# Side-chain changes in a minibinder against a Kitasatospora bulb-type lectin domain protein

The surface covered by this binder had two parts. One was the target's N-terminal helix, rich in alanine and valine, with lysines toward its beginning. The other was a patch of strands and loops where hydrophobic side chains lay among polar and charged ones. The target was a bulb-type lectin domain-containing protein from Kitasatospora, and the binder was a 93-residue minibinder that met it with two helices.

Target sequence: MMNKTIRGAAKAAVAVTAAAAAVLGATGSASATSSQGIIPGQSLNVGDSIVSPSGVYQLILQSDGNLVEYRGSGSGRTVCWATGTNGSAAHHASYQSDGNFVLYTQYGTALWSSNSAGTAAISVVIANDGVVLVGQKRITGAC

Starting binder sequence: SLLQFLQAVLKLYKSMLKLLRSLFEATFKKYNKLMDKVKANGGKASKATQQRLDQYHNALLAISLAYKTVLTEADEQEADIKAQKEADAAAAQ

The predicted pose of the binder on its target:
Amino acid sequence: MMNKTIRGAAKAAVAVTAAAAAVLGATGSASATSSQGIIPGQSLNVGDSIVSPSGVYQLILQSDGNLVEYRGSGSGRTVCWATGTNGSAAHHASYQSDGNFVLYTQYGTALWSSNSAGTAAISVVIANDGVVLVGQKRITGAC
Amino acid sequence: SLLQFLQAVLKLYKSMLKLLRSLFEATFKKYNKLMDKVKANGGKASKATQQRLDQYHNALLAISLAYKTVLTEADEQEADIKAQKEADAAAAQ
């Protein structure tokens, strides 16, 4: 119990420190970095993806209309989760200021949503354990 | 007591969550102000402005990942507190 709690607190402190360092970098000097998610008002278009900080996990909107999370890369990658919208007219997945993450056709018809409307709109990211987060909501399990 | 220690750590996690939320909101406001300037400039951003947008975007993602980490620890801590309260009650019988 006590050792677990101490390790948890240390993990939390490291995470907060990393976030603070990232903010200081953004307010200090310009540098280019790769995208690791989307923020409110952004979309994933067909072919766009989000990657976890480790690079192990990818969430991609495929040309077949499926929104898929993979672990690994190339022919050896495995499916962690998918919307199951393959064969649809999916055009983009939008992260909205209302907190919802929604897969739309080009005409604005919703094909799938994370059902996270009304929650705090923060970002869509993949953690290094493979959990996809829409704001505070876990929409997948670890993988 | 062990319970008091666990509750103090949970309070720390809740403070961290409030801090991260506040930090996200402040950073997002700055990001949006810069995006508004790009929109006013016909959607055109210099290389330097695009680099700043990328930095804000990565900072927002880093805050989100930290938020998830602390939230997971807080949830586990609440479960541990509940278990400790039950153990203390059983020991008092």

All structures and outcomes here were computed, and none was measured in a laboratory. Each candidate was made from the running best and compared with it, beginning with the starting binder.

## Candidate 1: H57R and L60M

With H57R and L60M in the second helix, predicted binding was stronger. Binder His57 had rested against target Ile39 and hydrogen-bonded to target Gln42, whereas the arginine only grazed Gln42. Methionine kept the leucine's contact with target Ile39. Elsewhere, binder Arg21 gained a hydrogen bond to target Gln136, and binder Leu23 left target Val23.

Flexible methionine may have fitted the loop more easily, but the contacts did not clearly explain the gain. Both changes were carried forward.

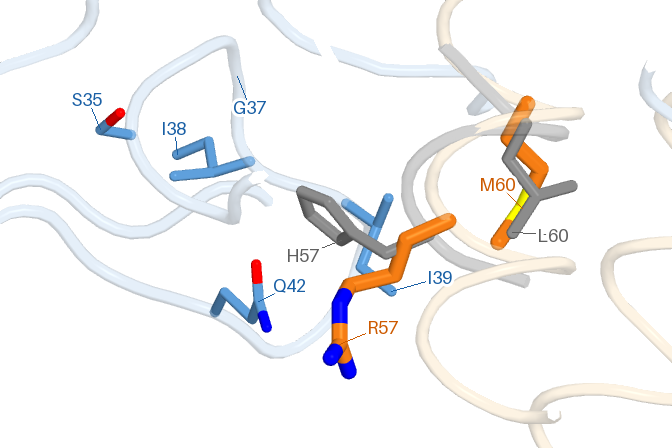
H57R and L60M near target Gly37, Ile39 and Gln42, with old side chains in gray, new ones in orange and target residues in blue. Throughout, dashed lines are the polar contacts of just the one model drawn; the text counts only contacts that most of the models share.

## Candidate 2: F28I and V70L

The pair F28I and V70L came out behind in the prediction and was dropped. Binder Phe28, in the first helix, had touched target Pro40, while binder Val70, in the second, had sat against target Ala12. The new complex could not be modelled reliably. Leucine may have crowded the target helix, or isoleucine may have replaced the ring poorly.

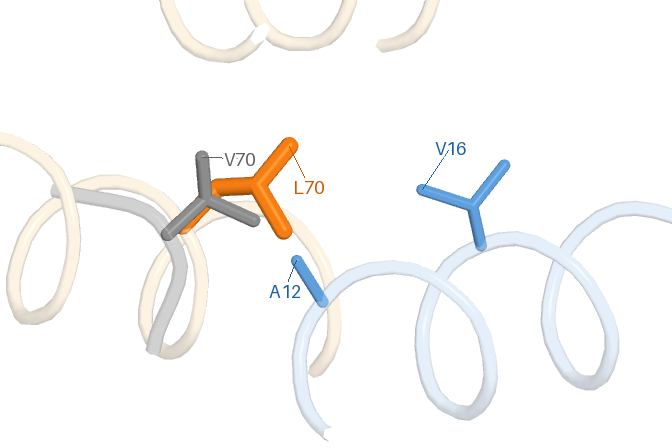
V70L beside target Ala12 and Val16.

## Candidate 3: Y31I and L61A

Predicted affinity decreased with Y31I and L61A, so neither was kept. Binder Tyr31 had covered target Ile39, and binder Leu61 had met Gln36 and Gly37 in the same target loop. Neither smaller replacement held a consistent contact.

The binder's second helix picked up contacts with target Ala26 and Ser34, but the hydrogen bonds to target Gln136 and the contact of binder Phe28 with target Pro40 disappeared. Shortening both side chains probably left the loop with too little support.

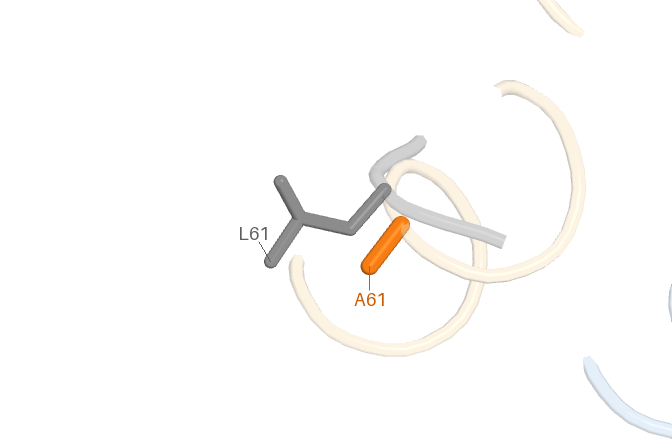
L61A, with the old binder laid onto the new pose and no target residue near enough to draw.

## Candidate 4: L19W and A66I

The calculation disfavored L19W with A66I, and the running best stood. Binder Leu19 had only brushed target Val16, while binder Ala66 had lain against target Ala15. No dependable pose emerged for the variant. Facing alanines let helices approach closely, so added bulk may have held them apart, although either change could have been responsible.

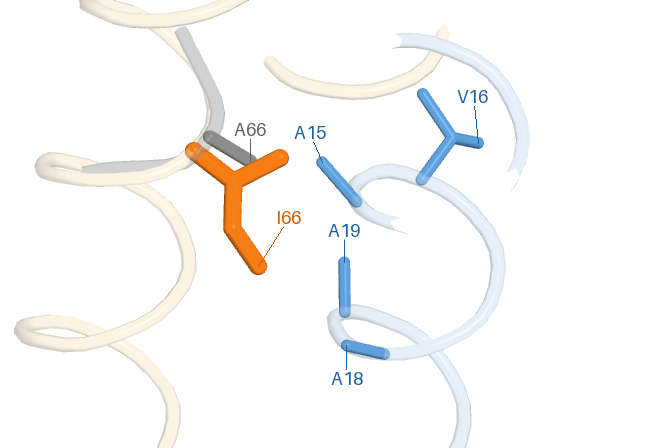
A66I among target Ala15, Val16, Ala18 and Ala19.

## Candidate 5: M16L and T69L

M16L and T69L together gave weaker predicted binding and were set aside. Binder Met16 had stretched across target Ala12, Ala13 and Val16, and binder Thr69 had met target Lys11 and Ala15. The variant's placement was too uncertain to read new contacts. Leucine is less adaptable than methionine and larger than threonine, and either difference might have disturbed the fit along the target helix.

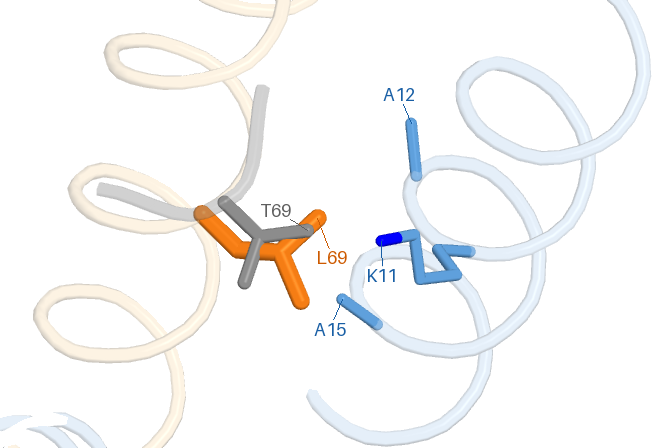
T69L next to target Lys11, Ala12 and Ala15.

## Candidate 6: R57Y and E73K

Combining R57Y with E73K put the candidate behind in the prediction, and both were discarded. Binder Arg57 had made only slight contact with target Gln42, while binder Glu73 had touched target Gly8 and formed a salt bridge with target Lys11. Reversing that charge plausibly introduced repulsion. With no trustworthy model of the complex, however, a cost from the tyrosine could not be excluded.

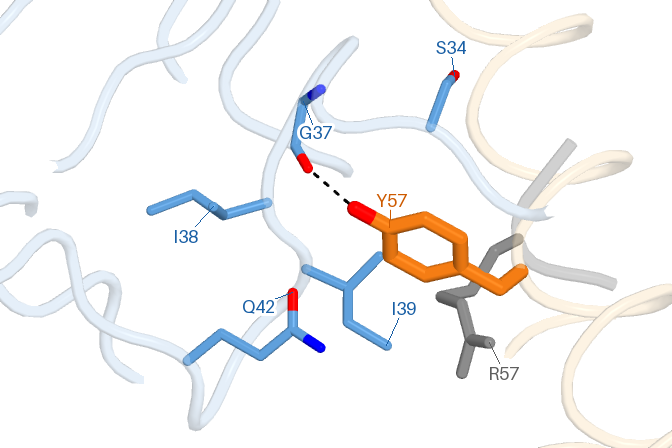
R57Y near target Ser34, Gly37, Ile39 and Gln42.

## Candidate 7: F5H

F5H left predicted binding about the same and was not adopted. Near the start of the binder's first helix, Phe5 had touched target Met2 and Thr5. Histidine kept only the Met2 contact, and binder Arg21 lost its hydrogen bond to target Gln136. This end of the interface appeared to tolerate a smaller, more polar ring.

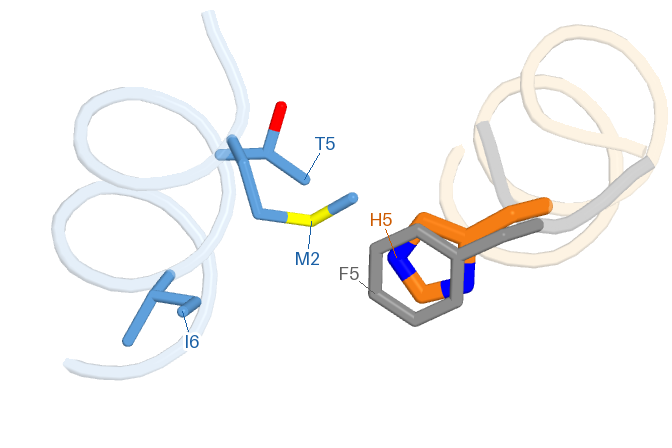
F5H beside target Met2, Thr5 and Ile6.

## Candidate 8: T72D

With T72D, predicted affinity increased greatly. Binder Thr72, in the second helix, had scarcely reached target Arg138, whereas aspartate formed a salt bridge with it. The new carboxylate also lay near the negative charge of target Asp129, but the attraction apparently outweighed that repulsion.

Binder Leu23 regained target Val23, and binder Arg57 and Ser64 gained hydrogen bonds to the backbone of target Gly37 and Ser123, respectively. The bond from binder Arg21 to target Gln136 was lost. Because it was made alone, T72D could be credited with the gain, and it joined the running best.

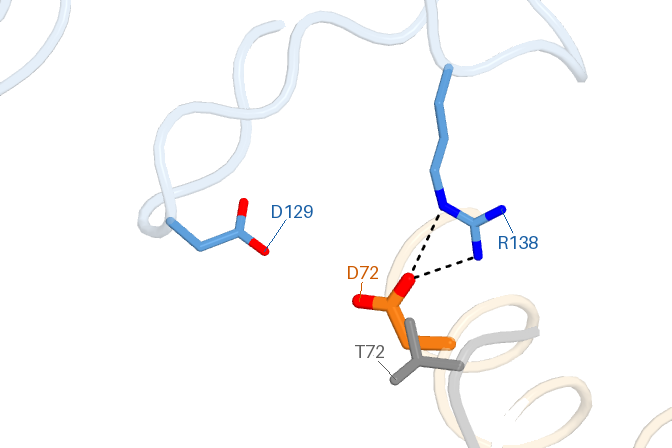
T72D with target Asp129 and Arg138.

## Candidate 9: S64T and K68Y

S64T with K68Y was disfavored by the calculation and went no further. Binder Ser64 had hydrogen-bonded to both the side chain and backbone of target Ser123. Threonine kept only the side-chain bond and added contact with target Ile122.

Binder Lys68 had lain across target Ala127, Val131 and Leu133, ending in a salt bridge with target Asp129. Tyrosine covered the same patch and reached target Arg138, but offered Asp129 only a hydrogen bond. The salt bridge from binder Glu76 to target Lys4 also disappeared. Wider contact seemingly did not compensate for the lost polar interactions.

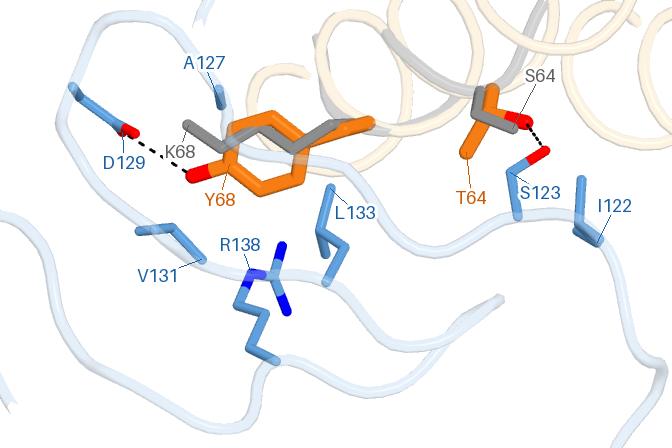
K68Y and S64T against target Ile122, Ser123, Asp129, Leu133 and Arg138.

## Candidate 10: F28I and S64T

Pairing F28I with S64T made little difference to the prediction, and the running best was retained. Isoleucine still met target Pro40, and threonine held both hydrogen bonds to target Ser123. Contacts with target Ala120 and Val23 thinned elsewhere.

Tolerance of this pair suggested that V70L and K68Y had been the costly changes in candidates 2 and 9, though neither was tested alone.

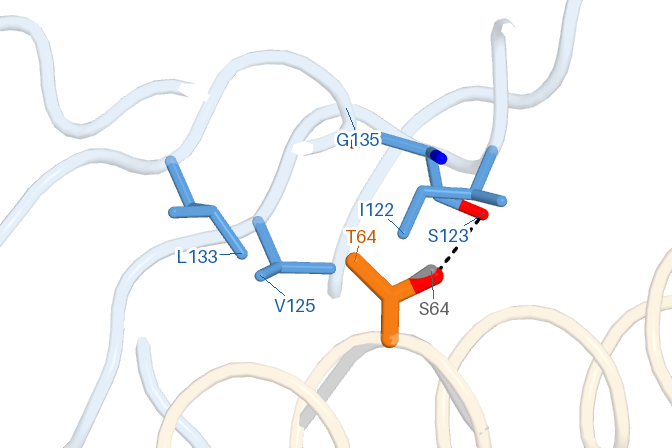
S64T near target Ile122, Ser123 and Val125.

## Candidate 11: Y31M and K68H

Predicted binding was much weaker with Y31M and K68H, which were both rejected. Methionine preserved the tyrosine's contact with target Ile39. Histidine kept the lysine's hydrophobic neighbors and reached target Arg138, but lost the salt bridge to target Asp129. Binder Arg21, Phe24 and Arg57 also lost interactions.

Both replacements of binder Lys68 had now removed that bridge and accompanied a decline. This pointed to a need for positive charge there, without clearing Y31M.

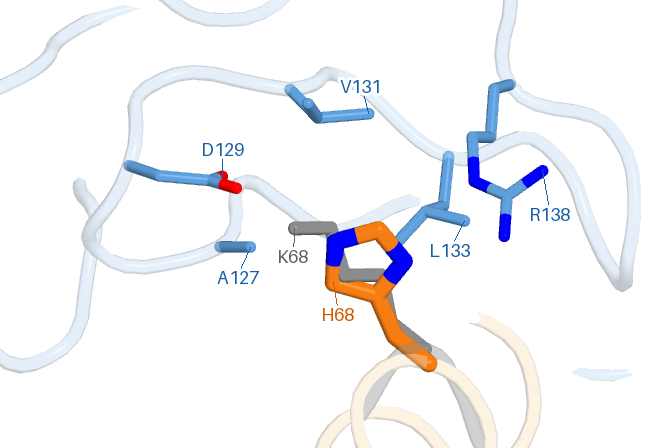
K68H among target Ala127, Asp129, Val131, Leu133 and Arg138.

## Candidate 12: F28M and S64L

The candidate carrying F28M and S64L came out far behind in the prediction and was not kept. Methionine gave up the phenylalanine's contact with target Pro40 and only skimmed target Ala121. Leucine still touched target Val125, but had no hydroxyl to bond with target Ser123. Binder Arg21, Phe24 and Met60 lost contacts with target loops as well.

Since threonine had been tolerated at binder position 64, a small hydroxyl-bearing residue probably suited that site, although F28M may have shared the blame.

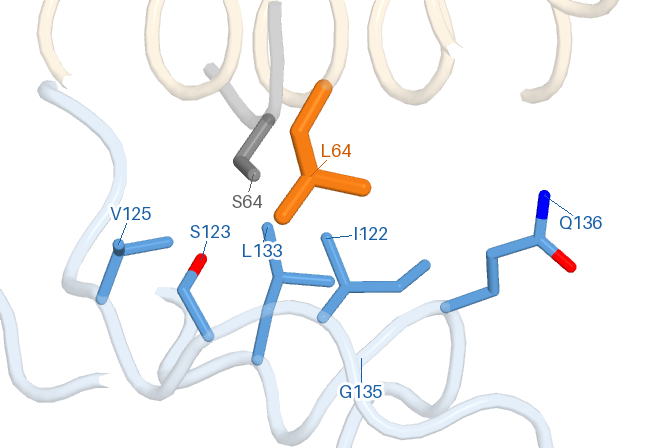
S64L beside target Ile122, Ser123, Val125 and Leu133.

## Candidate 13: R21I and L61V

R21I and L61V came out ahead in the prediction, and both entered the running best. Isoleucine, in the first helix, touched target Ala120 as arginine had. Valine, in the second, kept target Gln36 and Gly37 but no longer reached target Val125. Binder Arg57 lost its hydrogen bond to the backbone of target Gly37.

These contacts did not account for the improvement. Compact hydrophobic side chains may have suited the loops, with valine still large enough to hold contacts that alanine had lacked.

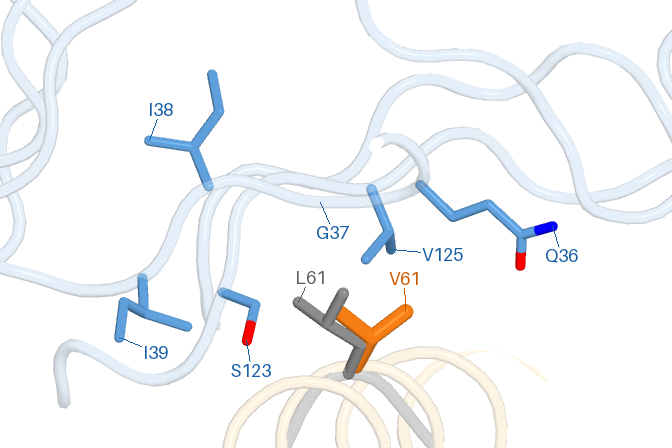
L61V near target Gln36, Gly37, Ile39 and Val125.

## Candidate 14: L23F

Predicted affinity held roughly steady with L23F, so leucine stayed. Binder Leu23 had met target Val23, while phenylalanine met target Ala20, about a turn earlier on the same helix. Trading one hydrophobic contact for another appeared to bring no net benefit.

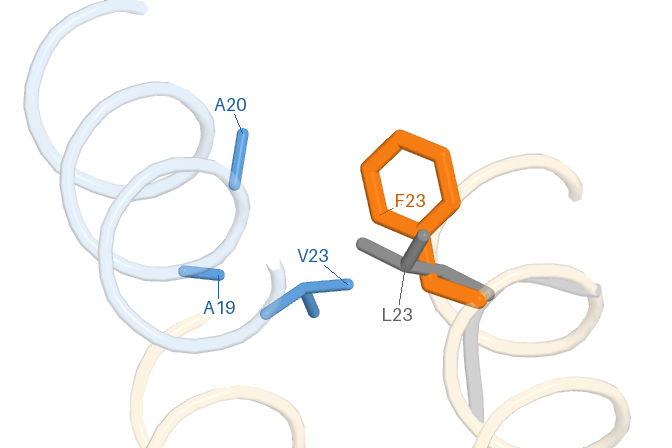
L23F alongside target Ala19, Ala20 and Val23.

## Candidate 15: Y13L and F24H

Y13L with F24H finished about level in the prediction and was not carried forward. Binder Tyr13 had lain over target Gly8, Ala9 and Ala12, hydrogen-bonding to the backbone there, whereas leucine only just reached Ala12. Histidine retained the phenylalanine's contacts with target Pro40 and Ile122 and added a hydrogen bond to the backbone of target Ala121. The effects may have cancelled, or both may have been small.

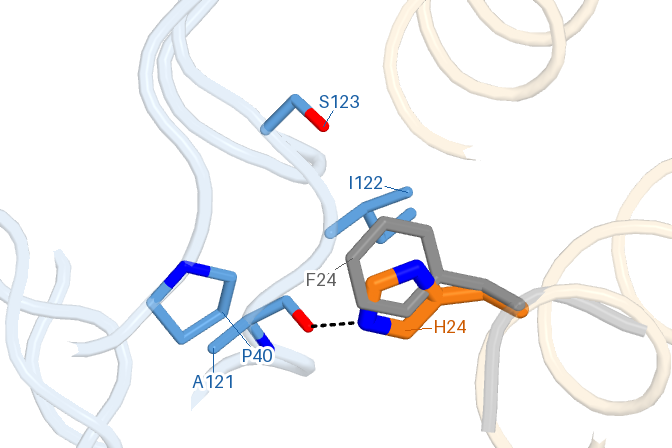
F24H with target Pro40, Ala121 and Ile122.

## Candidate 16: F24S and D75W

The calculation showed no clear preference for F24S and D75W, leaving the running best in place. Serine kept the phenylalanine's contact with target Ile122 but lost target Pro40. Tryptophan lay against target Arg138, replacing the salt bridge made by binder Asp75. Binder Met60 and Ile63 gained contact with target Ile122, perhaps making up for the missing phenyl ring.

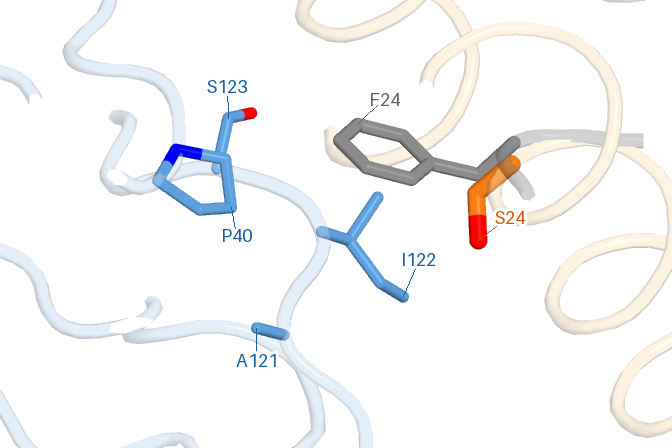
F24S near target Pro40, Ala121 and Ile122.

## Candidate 17: F5R and Y67Q

After F5R and Y67Q, predicted binding was weaker, and neither change was retained. Arginine touched target Met2 but lost target Thr5, as histidine had. Glutamine preserved the tyrosine's contacts with target Ile122 and Gln136, including the hydrogen bond.

Binder Leu71 gained interactions with target Gln136 and Arg138, while binder Ile21, Leu23 and Ser64 lost some packing. The added charge or the loss of aromatic surface might have mattered, but the contacts did not settle which.

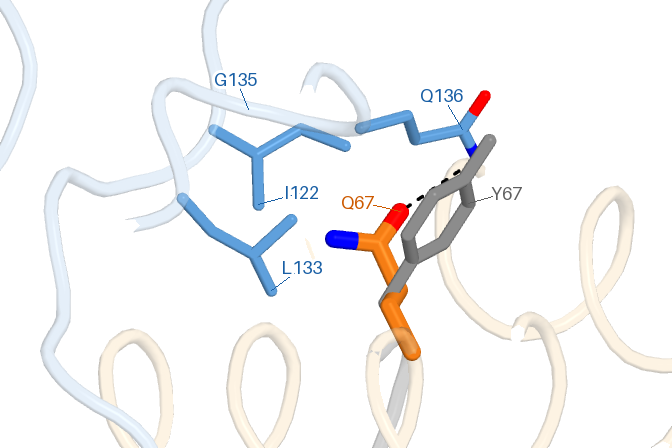
Y67Q beside target Ile122, Leu133, Gly135 and Gln136.

## The final design: R21I, H57R, L60M, L61V and T72D

Candidate 13 was the best overall. Its interface was modelled with confidence, and its predicted binding was far stronger than that of the starting binder.

Final binder sequence: SLLQFLQAVLKLYKSMLKLLISLFEATFKKYNKLMDKVKANGGKASKATQQRLDQYRNAMVAISLAYKTVLDEADEQEADIKAQKEADAAAAQ

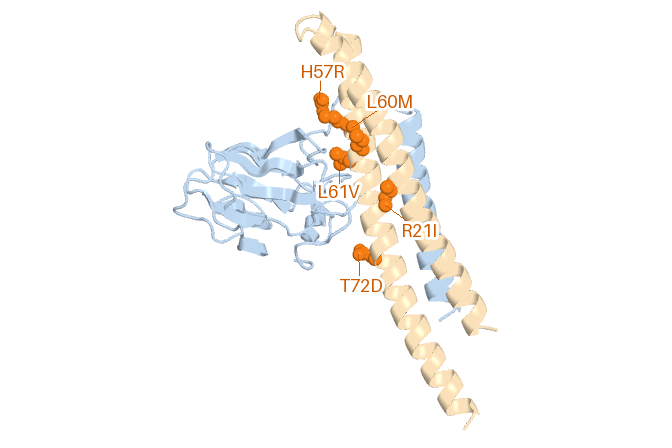
The whole final complex, with the target in pale blue, the binder in pale orange and side chains that differ from the start as orange spheres.

## What the predictions favored on this target

The clearest preference was for complementary charges opposite target Asp129 and Arg138. Binder Asp72 paired with the arginine and gave the only gain traceable to a single change. Binder Lys68 paired with the aspartate while covering the hydrophobic strand surface, and candidates with tyrosine or histidine in its place fell behind.

Across the neighboring strands and loops, the predictions favored a small hydroxyl-bearing residue at binder position 64, facing target Ser123. They also favored keeping the target loop from Gln36 to Pro40 covered, as binder Phe28, Tyr31, Arg57, Met60 and Val61 did. Binder Ile21 and Tyr67 supplied hydrophobic surface near target Ala120 and Ile122.

Along the target helix, the favored arrangement combined small binder residues at Ala66, Thr69 and Val70 with flexible Met16 and acidic residues near the target's lysines. Binder positions 5, 13, 23, 24 and 75 each accepted some substitution without a clear gain.

Most of this evidence came from paired changes, so the assignments to single positions remained inferences. Within that limit, the predictions argued against adding bulk opposite the target's helical alanines, reversing the charge of binder Glu73, shrinking binder positions 31 and 61 together, or removing the hydroxyl of binder Ser64 or the charge of binder Lys68.